Interviewer: The target is an Ig-like domain-containing protein from Clupeocephala.

Target sequence: MLILFPSNTYLLLININCASCSCLHGTEELICTANLLVIPSKKPHFTQKLEDMDVCVGETSRFAVVVDGKPDPVILWYKDNILLAESSHFTFVYDDRECSLVILNAQSEDEGVYTCTAKNLAGSVSCKAELTVHTGE

Starting nanobody sequence: DVQLVESGGGLVQPGGSLRLSCAASESIASIRSLAWYRQGPGEQRELVAVIFKTGRTKYADSVKGRFTISRDNAKNMVYLLMSNLRPEDTAVYYCNRYGREPWGQGTQVTVSS

Folding the sequences together gives this model.
Amino acid sequence: MLILFPSNTYLLLININCASCSCLHGTEELICTANLLVIPSKKPHFTQKLEDMDVCVGETSRFAVVVDGKPDPVILWYKDNILLAESSHFTFVYDDRECSLVILNAQSEDEGVYTCTAKNLAGSVSCKAELTVHTGE
Amino acid sequence: DVQLVESGGGLVQPGGSLRLSCAASESIASIRSLAWYRQGPGEQRELVAVIFKTGRTKYADSVKGRFTISRDNAKNMVYLLMSNLRPEDTAVYYCNRYGREPWGQGTQVTVSS
Repeated sequence: MLILFPSNTYLLLININCASCSCLHGTEELICTANLLVIPSKKPHFTQKLEDMDVCVGETSRFAVVVDGKPDPVILWYKDNILLAESSHFTFVYDDRECSLVILNAQSEDEGVYTCTAKNLAGSVSCKAELTVHTGE
Repeated sequence: DVQLVESGGGLVQPGGSLRLSCAASESIASIRSLAWYRQGPGEQRELVAVIFKTGRTKYADSVKGRFTISRDNAKNMVYLLMSNLRPEDTAVYYCNRYGREPWGQGTQVTVSS
């Protein structure tokens, strides 16, 4: 069970033990004990931010970040402030703390600003980068 | 950091035209995208138009066919030509590097009869 305290901490109950006991007059009570673990939390932090990229029409581009945080952050990807979902065109790749957005078969409509947002119980952080798509012949 | 200063706003009647200007403190030839945003009273700032490094432009649906964004790299200027103005175009207009901090003071456009 997770309870968030003000900044940089959260609580975890562990080693929960419950036992019944009988008292005078045949009544039963359930007695539970637990240890309280105070765990430091950390707001997400990008150790590697997005960088602007150039790609030619038809090529694949990859935006990558490296992010730290406790608990491990959830990663959200946006284009021009619209949340992206995985598709035949956008693929999300997560490997250790490296998180990537892969754009397959880039087209001129893929030009824009991409945002990576990392968030956990302790907060959120974002970074942005622009994709430029060159039309070659 | 590149400084962008907006000017050219004012009071205009419905159906009128206005050209906004944005002066850059450094060469804009190396800057990727430049954009105009606007914010009406009590509203969130919204994208109006963008001109990409490639020269491609994109417009909000509400302004397509009425507004034209352009850049003049030799003069370090970005322009927004607004025509057939409507009362709902009333807002503070900002010139910006496609959503990046910092934001300028903006220039007020008021469309009123």

Designer: All structures and binding outcomes here are computed predictions, with no experiments behind them.

Interviewer: Numbering each chain sequentially, would R32H in the binder's CDR1 strengthen its grip?

Designer: No, the predicted grip weakens. R32 forms salt bridges with target D52 and D54, lies against D52 and E130, and hydrogen-bonds to T132. The variant has no reliable pose, probably because histidine is shorter and mostly neutral. The starting design remains the parent.

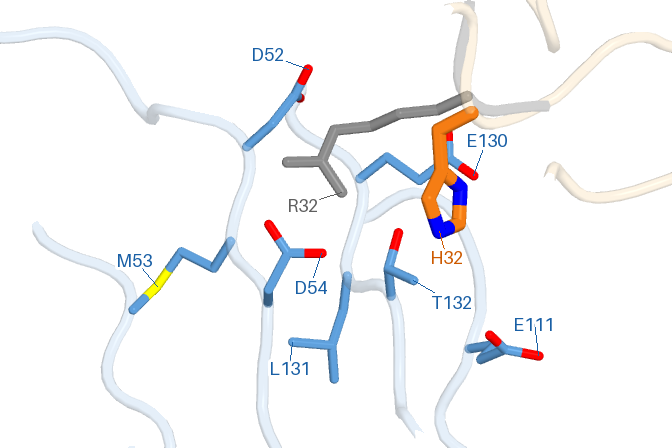
R32H laid onto the parent's pose, with the old side chain gray, the new one orange, and target residues including D52, D54, E130 and T132 blue. Only one of the repeated predictions is pictured each time, with dashes for its possible hydrogen bonds; the text goes by what most predictions agree on, which may be fewer bonds.

Interviewer: R100E in CDR3: gain, loss or wash?

Designer: A predicted gain. The salt bridge from binder R100 to target D52 goes, and glutamate finds no lasting partner. However, binder Y98 trades packing against target G112 for D80, and the backbone of binder G99 gains a hydrogen bond to target K128. The benefit may come from the loop settling differently. R100E joins the parent.

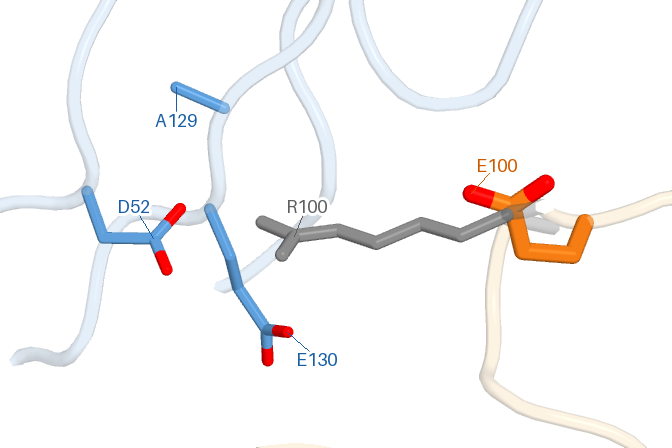
R100E beside target D52, A129 and E130.

Interviewer: Is the F52Y variant, in CDR2, going to bind worse?

Designer: Yes, far worse in the prediction. Binder F52 rests against target E111. Tyrosine adds only a hydroxyl, yet no convincing complex emerges. That group may lack room or a hydrogen-bond partner.

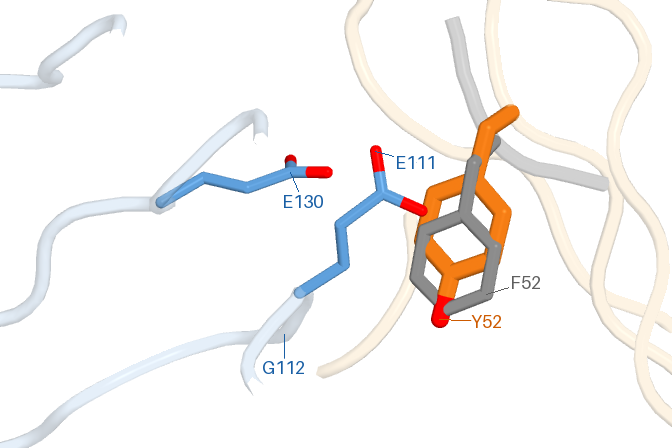
F52Y laid onto the parent's pose, near target E111, G112 and E130.

Interviewer: Your verdict on Y98R in CDR3: help, hindrance or neither?

Designer: A large predicted hindrance. Binder Y98 hydrogen-bonds to target D80 and sits against D80 and V113. Arginine could in principle pair with the aspartate, but the pose becomes uncertain, suggesting this partly hydrophobic spot suits a ring with a polar tip.

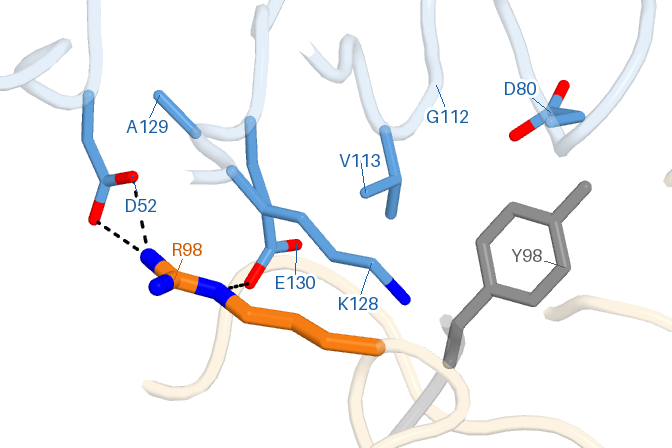
Y98R among target residues including D80, V113 and K128.

Interviewer: With F52R in the binder, is binding increased, decreased or unchanged?

Designer: Sharply decreased, as modelled. The ring's neighbor, target E111, is acidic, yet arginine yields no dependable pose. I infer that flat, nonpolar packing matters more here than opposite charge.

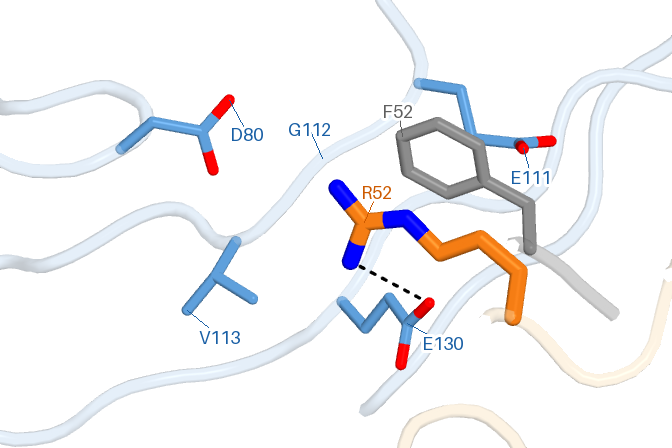
F52R with target residues including E111, G112 and E130.

Interviewer: Would R56K in CDR2 strengthen the grip?

Designer: No, it is predicted to weaken greatly. Binder R56 leans on target S108 and forms a salt bridge with E111. Lysine keeps the charge, but the binder cannot be placed reliably, so arginine's reach or broad, flat tip probably matters.

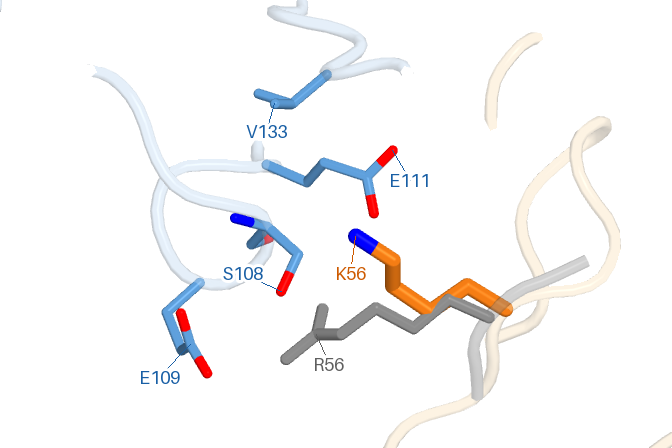
R56K overlaid on the parent's pose, near target S108, E109 and E111.

Interviewer: A quick check on S33H in CDR1: gain, loss or wash?

Designer: A heavy predicted loss. Binder S33 hydrogen-bonds to target E130. With histidine there is no clear binding arrangement, perhaps because a ring cannot fit where the small hydroxyl does.

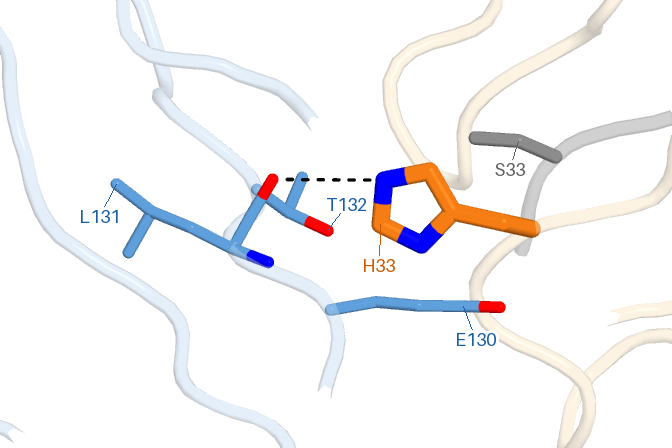
S33H beside target E130, L131 and T132.

Interviewer: Will the binder do worse with F52V?

Designer: Yes, its computed binding is much worse, and its placement doubtful. Valine is hydrophobic but short and branched, so it probably cannot reproduce the ring's contact with target E111.

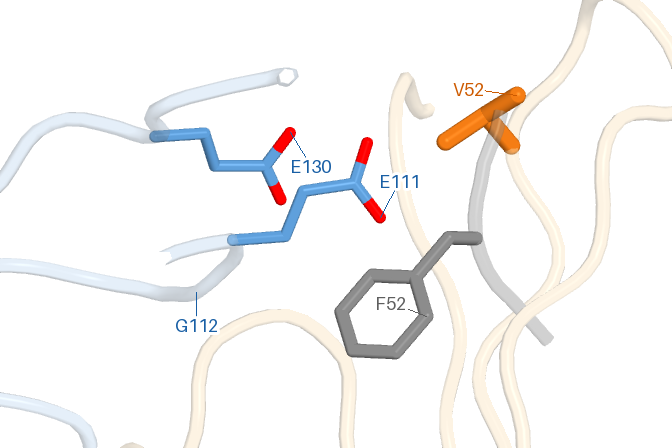
F52V with target E111, G112 and E130.

Interviewer: Is F52N at that position a help, a hindrance or neither?

Designer: A major hindrance, by prediction. A small polar amide replaces the ring against target E111, and no trustworthy pose results. Its hydrogen-bonding potential apparently cannot make up for the packing surface.

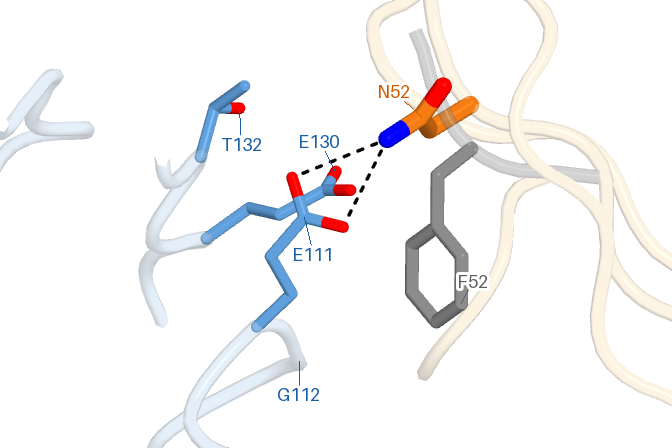
F52N near target E111, G112, E130 and T132.

Interviewer: How would you classify binding with R32F in CDR1: increased, decreased or unchanged?

Designer: Predicted binding is greatly decreased, with no settled pose. Phenylalanine offers bulk but cannot make arginine's salt bridges to target D52 and D54 or its hydrogen bond to T132, which likely explains the drop.

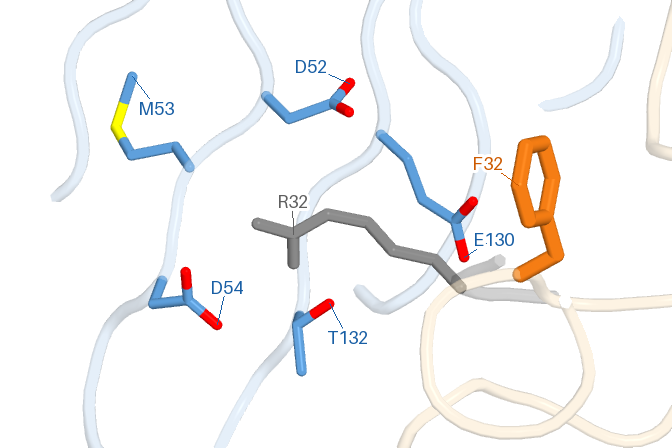
R32F laid onto the parent's pose, beside target D52, D54, E130 and T132.

Interviewer: Would S33G tighten the binder's hold?

Designer: No, the modelled hold is far weaker and the pose unresolved. Glycine removes the hydroxyl that bonds to target E130 and makes the backbone more flexible. Either could hurt, so smallness alone seems insufficient.

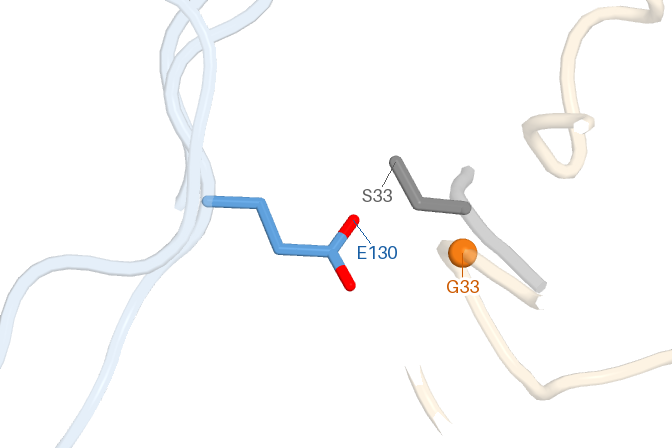
S33G beside target E130.

Interviewer: G99P in CDR3: gain, loss or wash?

Designer: A large computed loss. Binder G99 hydrogen-bonds through its backbone to target K128. Proline restricts backbone angles and has no amide hydrogen, which could disrupt that arrangement, though the complex is too uncertain to show how.

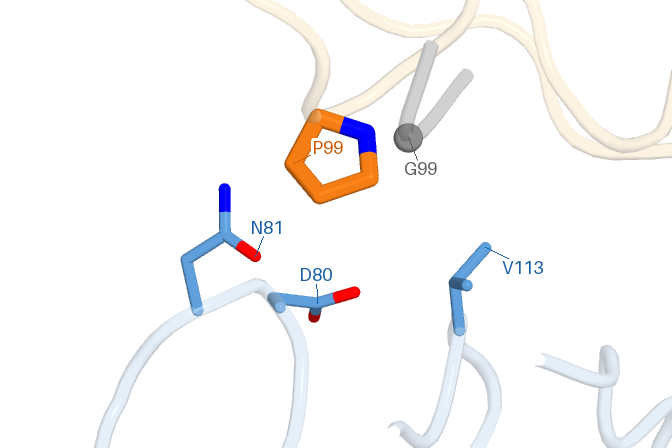
G99P near target D80, N81 and V113.

Interviewer: Is K53Y in CDR2 going to make binding worse?

Designer: Yes, far worse by prediction, leaving no reliable pose. Binder K53 only grazes target D54 and T132, so its contacts do not explain a drop this large. Losing positive charge near an acidic patch is one possibility.

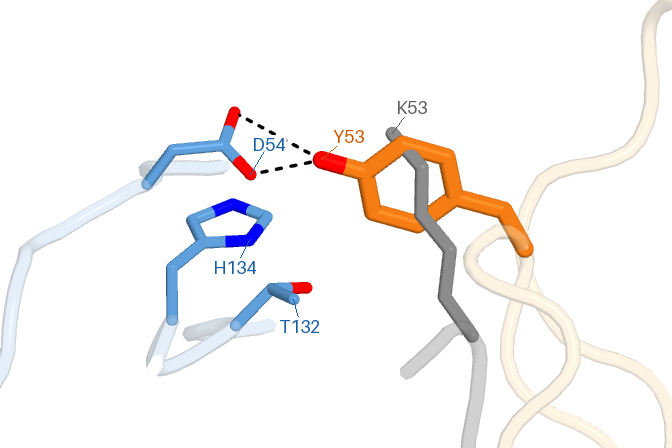
K53Y with target D54, T132 and H134.

Interviewer: What is your verdict on the binder substitution R32N: help, hindrance or neither?

Designer: A severe predicted hindrance, with the binder's position left unclear. Asparagine can hydrogen-bond, but like histidine and phenylalanine it lacks the long, positively charged side chain that target D52 and D54 seem to require.

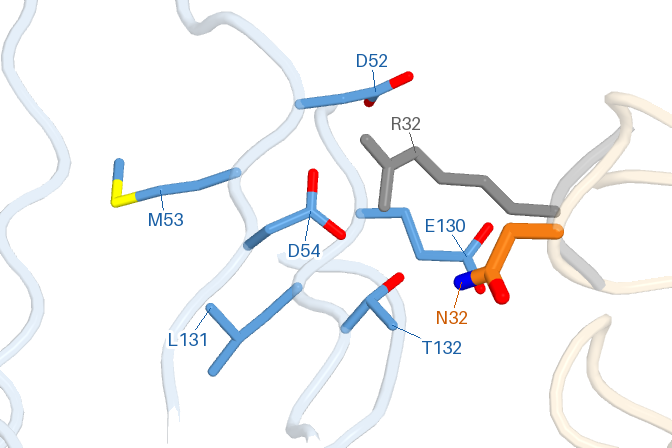
R32N overlaid on the parent's pose, near target D52, D54, E130 and T132.

Interviewer: Does S33M in the binder leave binding increased, decreased or unchanged?

Designer: Strongly decreased in the prediction, without a credible pose. Methionine is larger and cannot donate serine's hydrogen bond to target E130. Together with histidine and glycine, it points to a need for a compact hydroxyl.

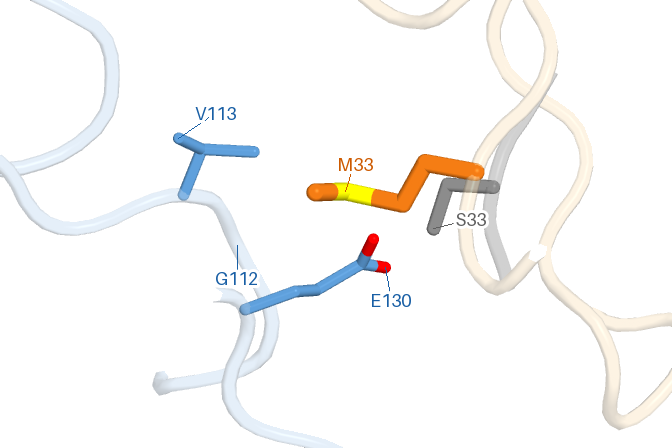
S33M laid onto the parent's pose, with target G112, V113 and E130.

Interviewer: Would R56Y strengthen the binder's grip?

Designer: No, the expected grip is much weaker, and no firm pose appears. Tyrosine might still touch target S108 but cannot form the salt bridge with E111. Given the lysine result, this parent seems to favor arginine's shape and charge together.

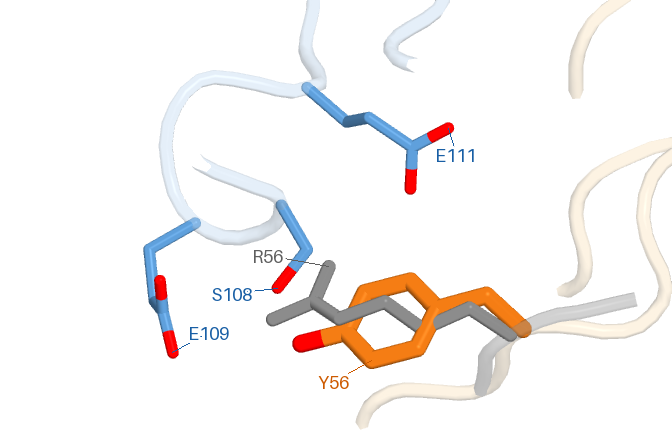
R56Y overlaid on the parent's pose, beside target S108, E109 and E111.

Interviewer: A quick check on G99M in CDR3: gain, loss or wash?

Designer: A modelled gain. The backbone hydrogen bond to target K128 survives, and the new side chain nestles against target D80, N81 and V113. Methionine plausibly fills space that glycine leaves empty, without proline's backbone restrictions. After this step the parent carries G99M/R100E.

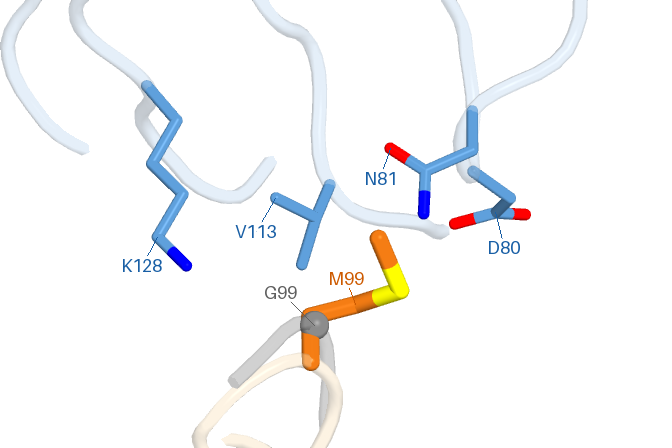
G99M among target D80, N81, V113 and K128.

Interviewer: Is the K58V variant, in CDR2, going to bind worse?

Designer: No, it is predicted to bind better. Binder K58 gives up a salt bridge with target D80, and valine makes no persistent contact with the target, so the contacts do not explain the improvement. The substitution is kept.

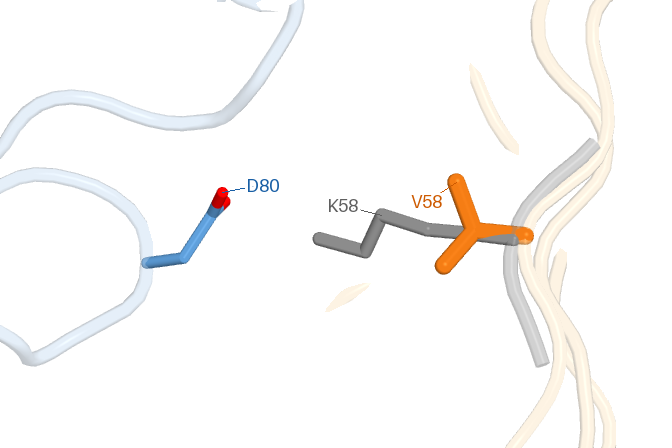
K58V near target D80.

Interviewer: Which design comes out best overall?

Designer: K58V/G99M/R100E. Its predicted binding is far better than the starting design's, though confidence in the interface is only moderate.

Its sequence is: DVQLVESGGGLVQPGGSLRLSCAASESIASIRSLAWYRQGPGEQRELVAVIFKTGRTVYADSVKGRFTISRDNAKNMVYLLMSNLRPEDTAVYYCNRYMEEPWGQGTQVTVSS

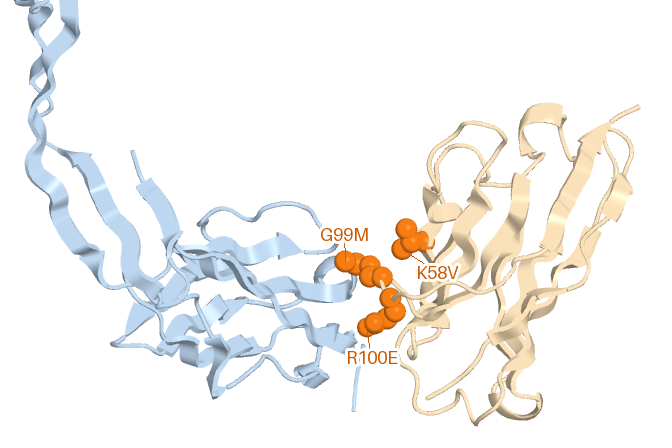
The whole final complex, with the target pale blue, the binder pale orange, and the side chains changed by K58V/G99M/R100E as orange spheres.

Interviewer: What does this target want from a binder?

Designer: The predictions favor specific side-chain shapes against a largely acidic surface. In CDR1, that means the long, positive R32 reaching target D52, D54 and T132, and the small hydroxyl of S33 bonding to target E130.

In CDR2, they favor the plain aromatic ring of F52 against target E111 and G112, and R56 against target S108, although its salt bridge to E111 is absent from the final model. Binder T54 hydrogen-bonds to target E111, but no step tests it. Lysine is preferred to tyrosine at binder position 53.

In CDR3, Y98 and M99 cover target D80 and V113, with the tyrosine hydrogen-bonding to D80 and the methionine's backbone to target K128.

The predictions argue against proline at binder position 99 and against replacing binder R32, S33, F52, R56 or Y98, even conservatively as in F52Y or R56K. They also caution against assuming every salt bridge is worth keeping: binder positions 58 and 100 fare better with valine and glutamate, neither of which steadily touches the target.